Designing a nanobody against a bacterial small hydrophilic protein

How does a binder grip a surface that is content to stay in water? The target, a small hydrophilic protein from bacteria, offers a mostly helical site rich in charged and polar side chains. Burying such groups strips away their water, a cost that an interface has to repay.

Target sequence: MSGYSKEKADKLIAQHEANAAKIQQEADDLNTSGGTHPGKNAEVAELERDAQRARDKAAAVKELKKHHGD

Starting nanobody (VHH): QVQLVESGGGLVQAGGSLRLSCAVSGRTFSRYTMGWFRQAPGKEREFVAGINRSKRTTYVADSAKGRFTISRDNAKNSVYLQMDSLKPEDTALYYCAATNYLLLDEDQFLDNMNYWGQGTQVTVSS

Predicted starting complex, target first:
Amino acid sequence: MSGYSKEKADKLIAQHEANAAKIQQEADDLNTSGGTHPGKNAEVAELERDAQRARDKAAAVKELKKHHGD
Amino acid sequence: QVQLVESGGGLVQAGGSLRLSCAVSGRTFSRYTMGWFRQAPGKEREFVAGINRSKRTTYVADSAKGRFTISRDNAKNSVYLQMDSLKPEDTALYYCAATNYLLLDEDQFLDNMNYWGQGTQVTVSS
């Protein structure tokens, strides 16, 4: 519990947000590609869920920051 | 939904070799960073080896360096762990796992995996 630091939390938030943005860009790129192969919509949905997981991880660290008064 | 299925585990004598395989469902395999992990009875799950999706960079835990090699075959949607010079201490349930993250070092693998296989048992006898 005493291992919390604002600097570590900020770095972790930035990492999760960067991963979320990259995965979201991959979903957007796939969704707008010229191909209409079977399963494209399912692949886009999977990438959207993965981007959301990364955003949720960032939000959890933001909540931890608020809990510590930062 | 992404599914990972490990295979290739078994019983082997110390000094022997095994090759584990992990088959990953769907067309998204090339977008994943892949890791191998293990958990021995009474111990916490630990990182063994990883392979980055975008740069094909590999990572191997200190306990396995020089003995284990991770590789991937995007055409077969598979990742492999070649285990040589096996020791009784390598006995564990071995897991394959995947993430879309671009991971930077080995201590970030365990906490950032999104998908896990059910594991394959490796038992190394003396």
């Amino acid at each position: 519990m005493s291992g919390y630091s604002k600097e570590k939390a900020d770095k972790l938030i930035a990492q999760h947000e960067a991963n979320a943005a990259k995965i979201q860009q991959e979903a957007d790129d796939l969704n707008t590609s010229g191909g209409t192969h079977p399963g494209k919509n399912a692949e886009v949905a999977e990438l959207e869920r993965d981007a959301q997981r990364a955003r949720d991880k960032a939000a959890a660290v933001k909540e931890l920051k608020k809990h510590h008064g930062d | 939904q992404v599914q990972l299925v490990e295979s290739g585990g078994g019983l082997v004598q110390a000094g022997g070799s095994l090759r584990l395989s992990c088959a990953v469902s769907g067309r998204t395999f090339s977008r994943y960073t892949m890791g191998w992990f293990r958990q021995a009875p009474g111990k916490e799950r630990e990182f063994v080896a990883g392979i980055n999706r975008s740069k094909r960079t590999t990572y191997v835990a200190d306990s396995a360096k020089g003995r284990f090699t991770i590789s991937r075959d995007n055409a077969k949607n598979s990742v492999y762990l070649q285990m040589d010079s096996l020791k009784p201490e390598d006995t564990a349930l071995y897991y394959c796992a995947a993430t879309n993250y671009l991971l930077l070092d080995e201590d970030q693998f365990l906490d950032n995996m999104n998908y896990w296989g059910q594991g394959t048992q490796v038992t190394v006898s003396s």

Every structure and every change in binding described here is computed, and none is measured. Residues are numbered sequentially along each chain, not by an antibody scheme. Each variant is built on the best design so far, the incumbent, and compared with it. The starting design has no reliable placement on the target.

1. How do T28N and R31L in CDR1, with Y101S in CDR3, rate as a change to binding? Prediction: harmful, most likely. The binder gives up a positive charge and an aromatic ring, but neither version docks convincingly, so contacts cannot explain the result. The starting design remains the incumbent.

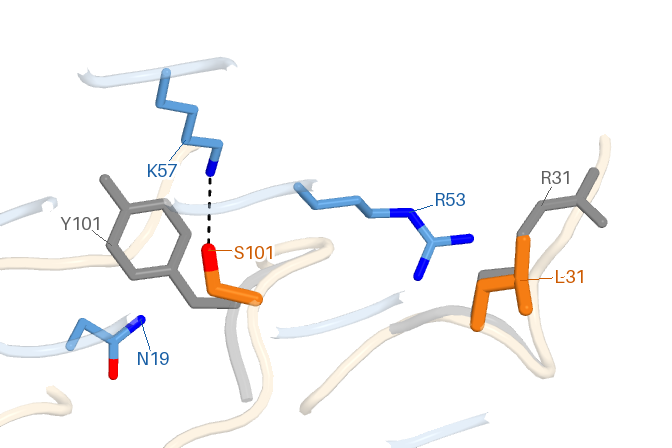
Y101S and R31L near target N19, R53 and K57, with the old binder laid onto the new pose, old side chains in gray, new ones in orange and target residues in blue. The close-ups each come from a single predicted structure, whose polar contacts are dashed; the text counts only contacts that most of the models share.

2. Suppose CDR3 takes the edits N100E, N114Y and Y115N: is the result a stronger binder or a weaker one? Prediction: a weaker one. The edits add an acid and shift a tyrosine by one position. The placement is still uncertain, no single edit can take the blame, and all are dropped.

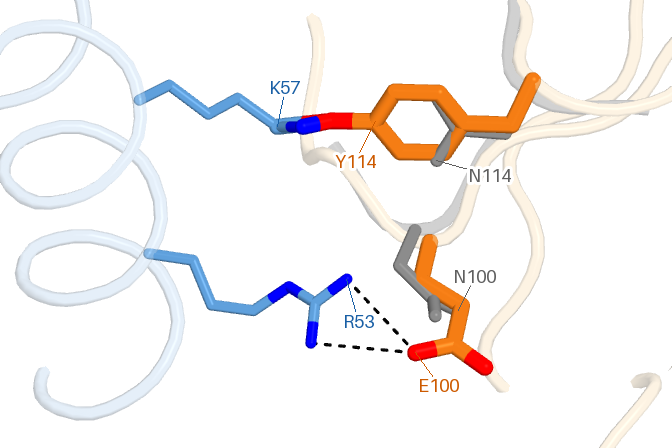
N100E and N114Y near target R53 and K57, with the old binder laid onto the new pose.

3. Is a variant with N100R, Y101W and L102V in CDR3 at least as good as the incumbent? Prediction: yes, and it far surpasses it. A defined pose now emerges. Binder R100 lies against target I23 and L47 and forms salt bridges with E46 and D50, suiting an arginine's hydrocarbon stem and charged tip. Binder W101 rests against target N19, R53, A54 and K57 and hydrogen-bonds to the backbone of D50. The backbone of binder V102 hydrogen-bonds to target Q15 and N19. Charge pairing and broad ring packing plausibly work together, though the credit belongs to the edits as a group. All three carry forward.

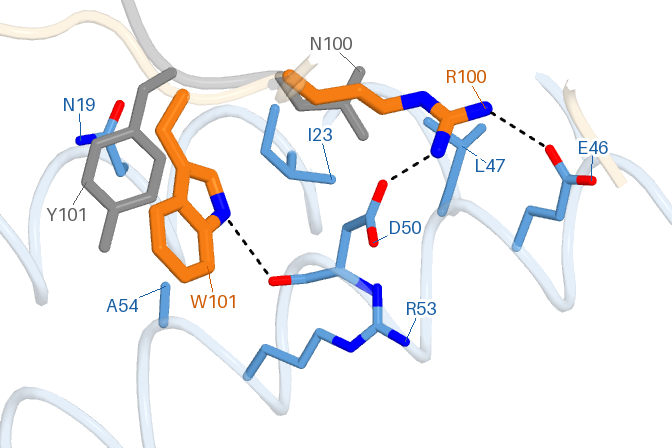
Y101W and N100R among target N19, I23, E46, L47, D50, R53 and A54.

4. How does a variant with T28M, T99D and Q108E fare against the incumbent? Prediction: it fares far worse. Beforehand, binder T28 in CDR1 grazes target E43; in CDR3, T99 has no lasting contact and Q108 hydrogen-bonds to target Q15. Afterward, the binder cannot be placed reliably. This variant alone cannot tell us which edit is responsible, and none is kept.

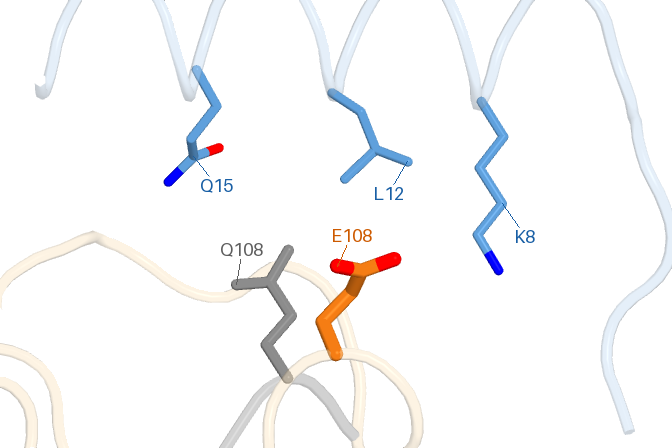
Q108E beside target K8, L12 and Q15.

5. Does E106L in CDR3 enhance binding? Prediction: no, binding is about the same. Neither glutamate nor leucine keeps in contact with the target, which may be why so different a side chain is tolerated. The incumbent keeps E106.

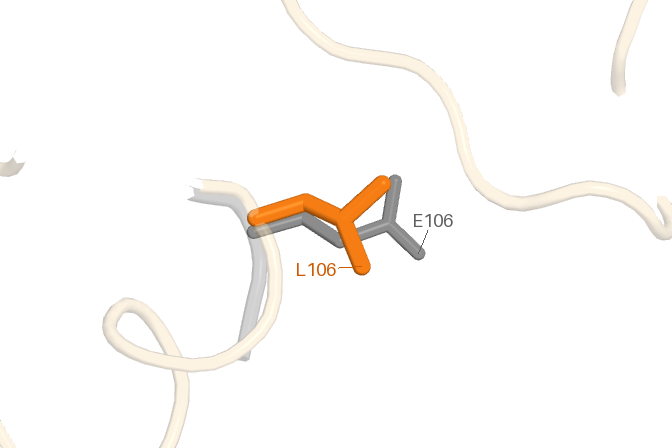
E106L, with no target residue close enough to be drawn.

6. How does D111E in CDR3 rate? Prediction: neutral, most likely. Binder D111 makes a backbone hydrogen bond with target K57, whereas E111 only brushes that lysine. The charge is preserved, and the bond seems to matter little here. D111 stays.

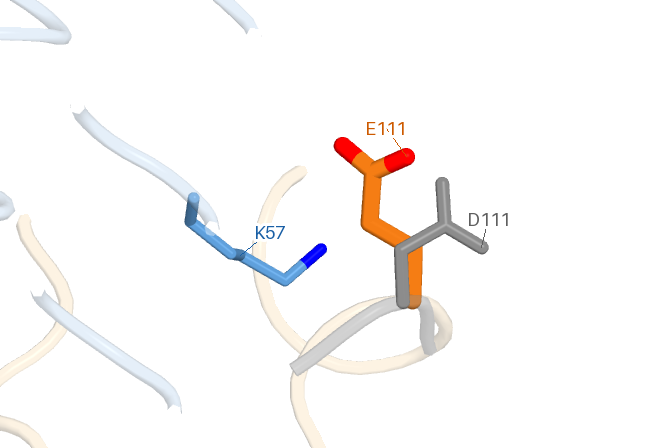
D111E beside target K57.

7. Would N112W in CDR3 make this a better binder or a worse one? Prediction: worse. The asparagine lightly touches target H16 and K57, while the tryptophan presses against L12, Q15 and H16. Added packing does not explain a decline, though fitting in the bulky ring may strain the loop. N112 stays.

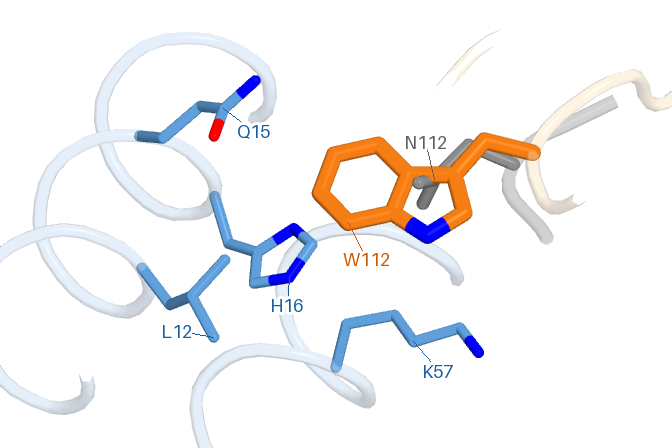
N112W with target L12, Q15, H16 and K57.

8. With the incumbent as the bar, does L104Y in CDR3 clear it? Prediction: yes, and surpasses it. Both side chains lie against target Q15, and binder V102 loses its backbone hydrogen bond to that residue. A flat ring with a polar end may suit the glutamine's amide better than leucine does. Y104 carries forward.

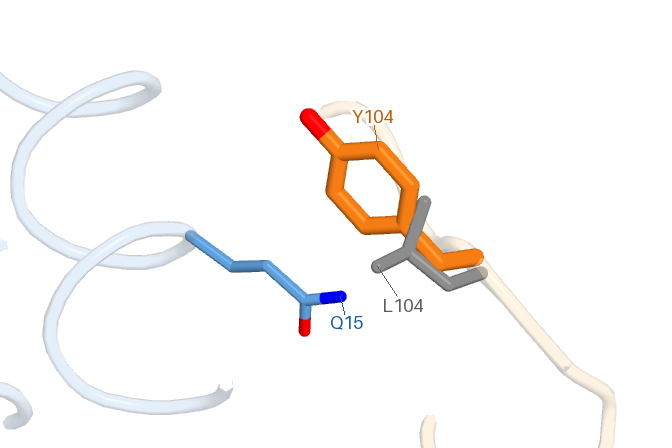
L104Y beside target Q15.

9. How does Q108E fare on its own? Prediction: it fares worse. Glutamine and glutamate both hydrogen-bond to target Q15, so the contact itself offers no explanation. The shapes are similar, but a carboxylate probably costs more to draw out of water beside a neutral partner. Q108 stays.

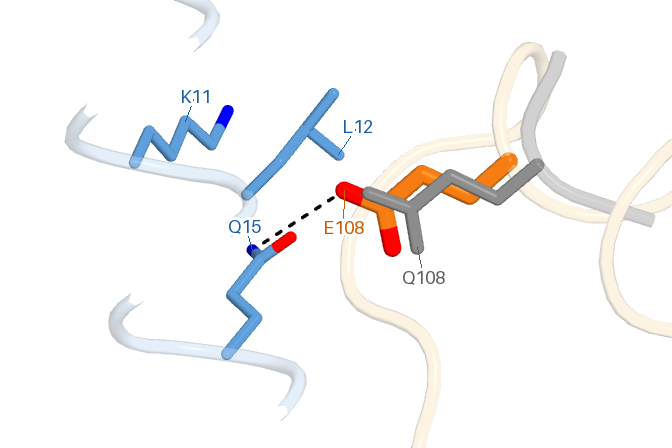
Q108E with target K11, L12 and Q15.

10. Does T99D alone enhance binding? Prediction: no, it greatly reduces binding. Binder T99 has no persistent target contact, yet with aspartate there the pose becomes uncertain. An acid next to binder R100 may disturb the base of CDR3, and could account for much of the decline in variant 4. T99 stays.

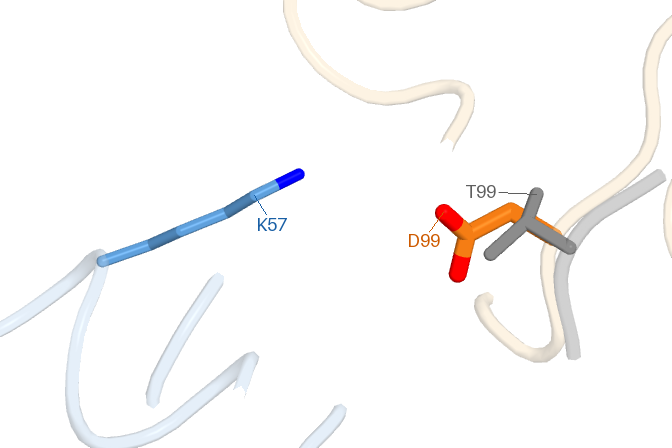
T99D with target K57.

11. How does R27F in CDR1 rate? Prediction: harmful, most likely. Binder R27 leans on target H37 and forms a salt bridge with E43, while phenylalanine holds on to neither. The effect spreads: binder R100 trades its bridges to target E46 and D50 for E26, and binder W101 meets target I23 and changes how it bonds to D50. The lost arginine may help keep the binder aligned, and the edit is dropped.

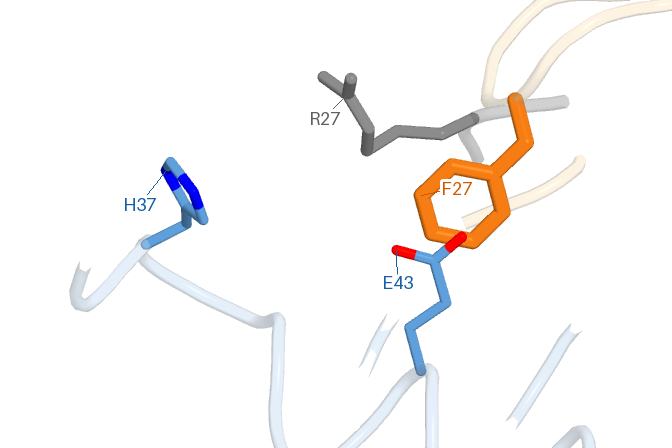
R27F with target H37 and E43.

12. What would R27N, R31S and R100L together do to the binder's hold on the target? Prediction: they would weaken it greatly. In the incumbent, these arginines pair with target E43, with E26, and with E46 and D50, respectively. With neutral replacements, no dependable pose remains. That suggests charge pairing is central, although the separate contributions are not resolved. The arginines stay.

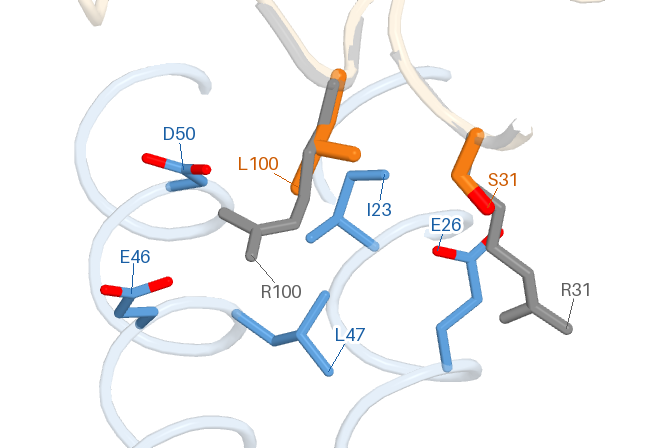
R100L and R31S near target I23, E26, E46, L47 and D50, with the variant laid onto the earlier design's pose.

13. Does Y104D at least match the incumbent? Prediction: no, it falls short. The tyrosine's packing against target Q15 gives way to a hydrogen bond from aspartate. That bond apparently cannot repay the lost ring surface and the cost of bringing a charge to the interface. Y104 stays.

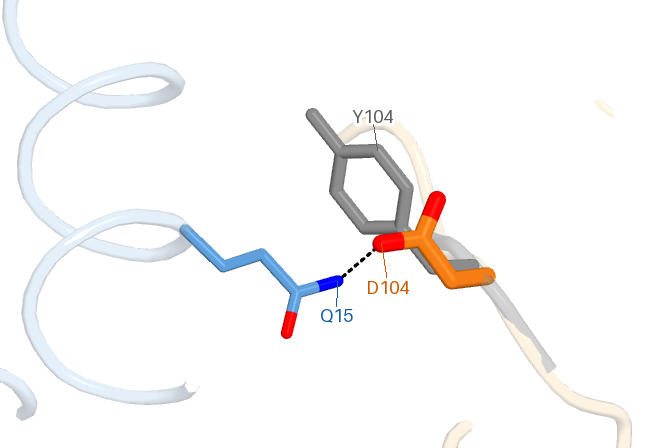
Y104D beside target Q15.

14. How does R31K in CDR1 fare? Prediction: it fares worse. Lysine preserves the salt bridge with target E26 but loses the arginine's packing against it, and a new hydrogen bond from binder Y115 to target E46 does not compensate. The broad, flat guanidinium seems to contribute shape as well as charge. R31 stays.

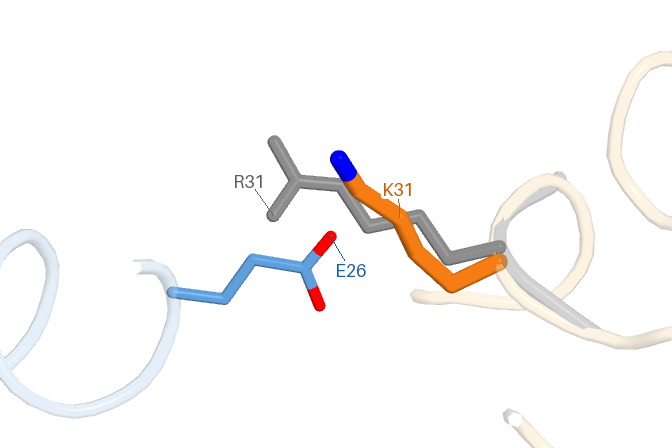
R31K beside target E26.

15. Does Y104F enhance binding? Prediction: no, it reduces binding. Both rings rest on target Q15, and only the hydroxyl differs. No hydrogen bond from that hydroxyl to the target is evident, so its role is uncertain, but it may suit the polar surroundings. Taken with the leucine and aspartate results, this suggests the position prefers ring and hydroxyl together. Y104 stays.

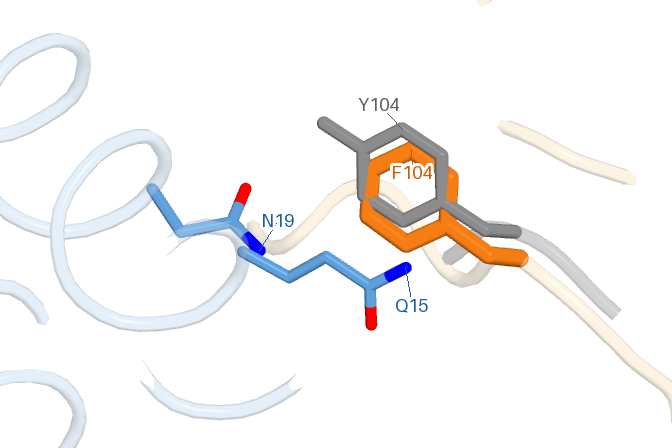
Y104F with target Q15 and N19.

16. How does Q108L rate? Prediction: very harmful, most likely. Leucine exchanges the hydrogen bond to target Q15 for packing against L12. Contacts around target D50 also change: binder R100 loses its salt bridge there, W101 rearranges its bonding, and Y115 moves its hydrogen bond to target E46. Since glutamate also falls short, a neutral amide seems the best fit among those tried. Q108 stays.

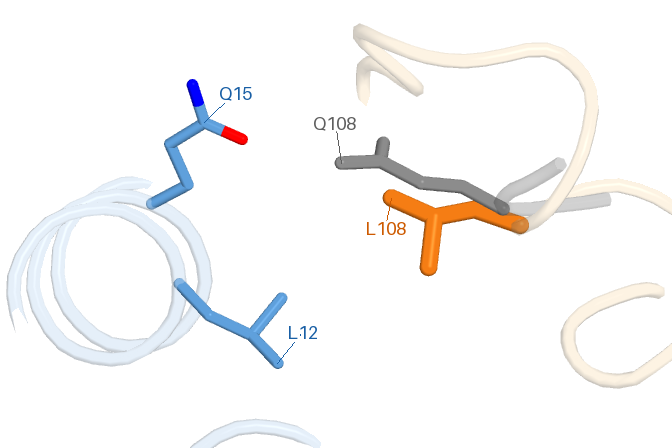
Q108L with target L12 and Q15.

17. If CDR3 carried N114L, would the binder hold the target more tightly or less? Prediction: less tightly. Asparagine only skims target D50 and R53, whereas leucine settles against them, and binder R27 gains packing on target E43. However, binder Y115 loses its packing on target D50. Leucine may crowd its neighbor, or cover charged groups without offering them a polar partner. N114 stays.

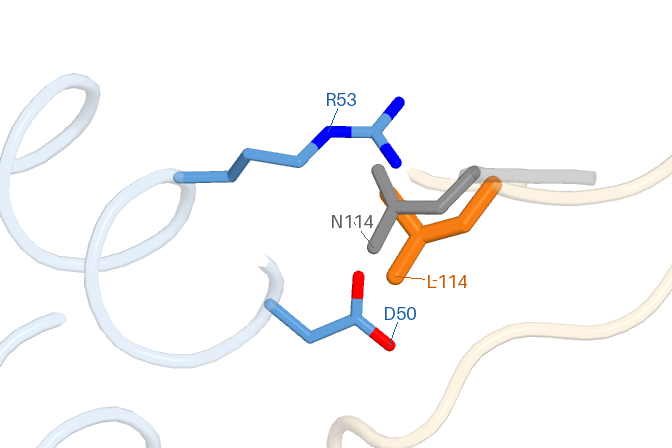
N114L with target D50 and R53.

18. Is R56D in CDR2 at least as good as the incumbent? Prediction: yes, it is better. Neither residue has a sustained contact with the target, so direct contacts do not explain the gain. Reversing the charge might ease repulsion within a loop that also carries binder R53 and K55, or act on the target from a distance. D56 carries forward.

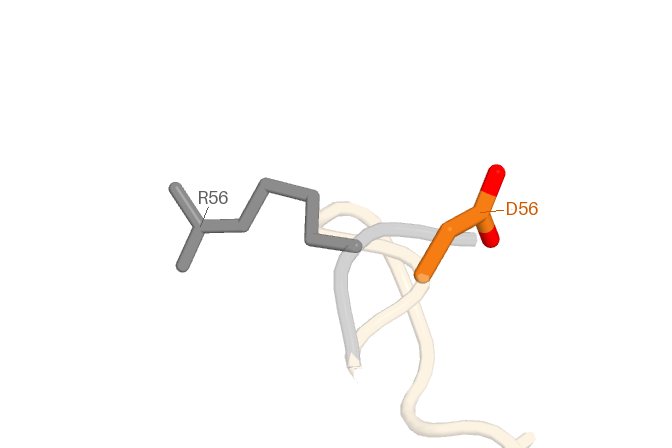
R56D, with no target residue close enough to be drawn.

19. How does T99D fare now that the incumbent carries D56? Prediction: it fares far worse. Where threonine has no stable contact, D99 now forms a salt bridge with target K57. Binder R31 and D105 gain bridges to target E43 and K11, respectively, and binder R100 gains packing on target D50. Yet binder R27 loses its bridge to target E43, and the backbone hydrogen bonds linking binder V2 to target E46 and binder W101 to target D50 disappear. Again the aspartate seems to disturb the wider interface, and T99 stays.

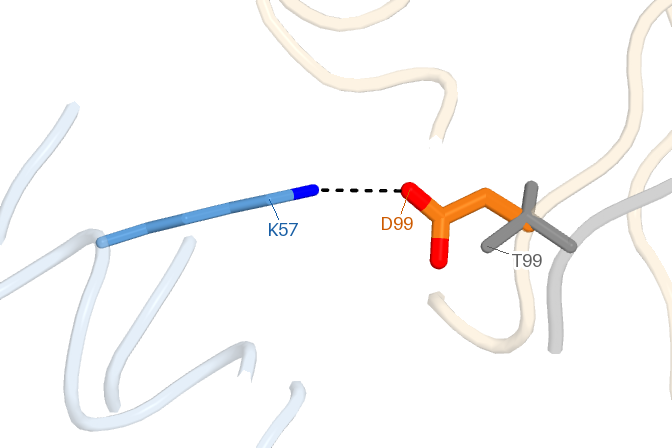
T99D with target K57.

The best design overall is variant 18, which carries R56D, N100R, Y101W, L102V and L104Y. It is predicted to bind far better than the start, with moderate confidence in the modelled interface.

Final sequence: QVQLVESGGGLVQAGGSLRLSCAVSGRTFSRYTMGWFRQAPGKEREFVAGINRSKDTTYVADSAKGRFTISRDNAKNSVYLQMDSLKPEDTALYYCAATRWVLYDEDQFLDNMNYWGQGTQVTVSS

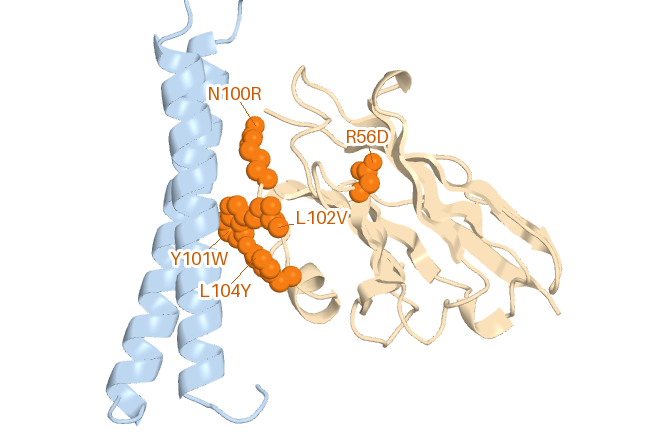
The whole final complex, with the target in pale blue, the binder in pale orange and the side chains that differ from the start as orange spheres.

So what does this target want from a binder? The predictions favor arginines facing its acids: binder R27 at target E43, binder R31 at target E26, and binder R100 at target E46 and D50, with its stem against I23 and L47. Beside these they favor a broad ring, binder W101, against target N19, R53, A54 and K57, although R100, W101 and V102 earn their place as a group. At target Q15, they favor tyrosine at binder position 104 and a neutral amide at 108. Binder R53 also pairs with target E26, and binder Y115 bonds to target D50, but neither is tested alone.

The predictions also favor keeping the binder's small polar residues T99, N112 and N114. They argue against an acid at 99, 104 or 108, lysine at 31, phenylalanine at 27 or 104, leucine at 108 or 114, and tryptophan at 112. On this polar surface, a new salt bridge or extra packing is no assurance of better predicted binding, especially when it displaces contacts already in place.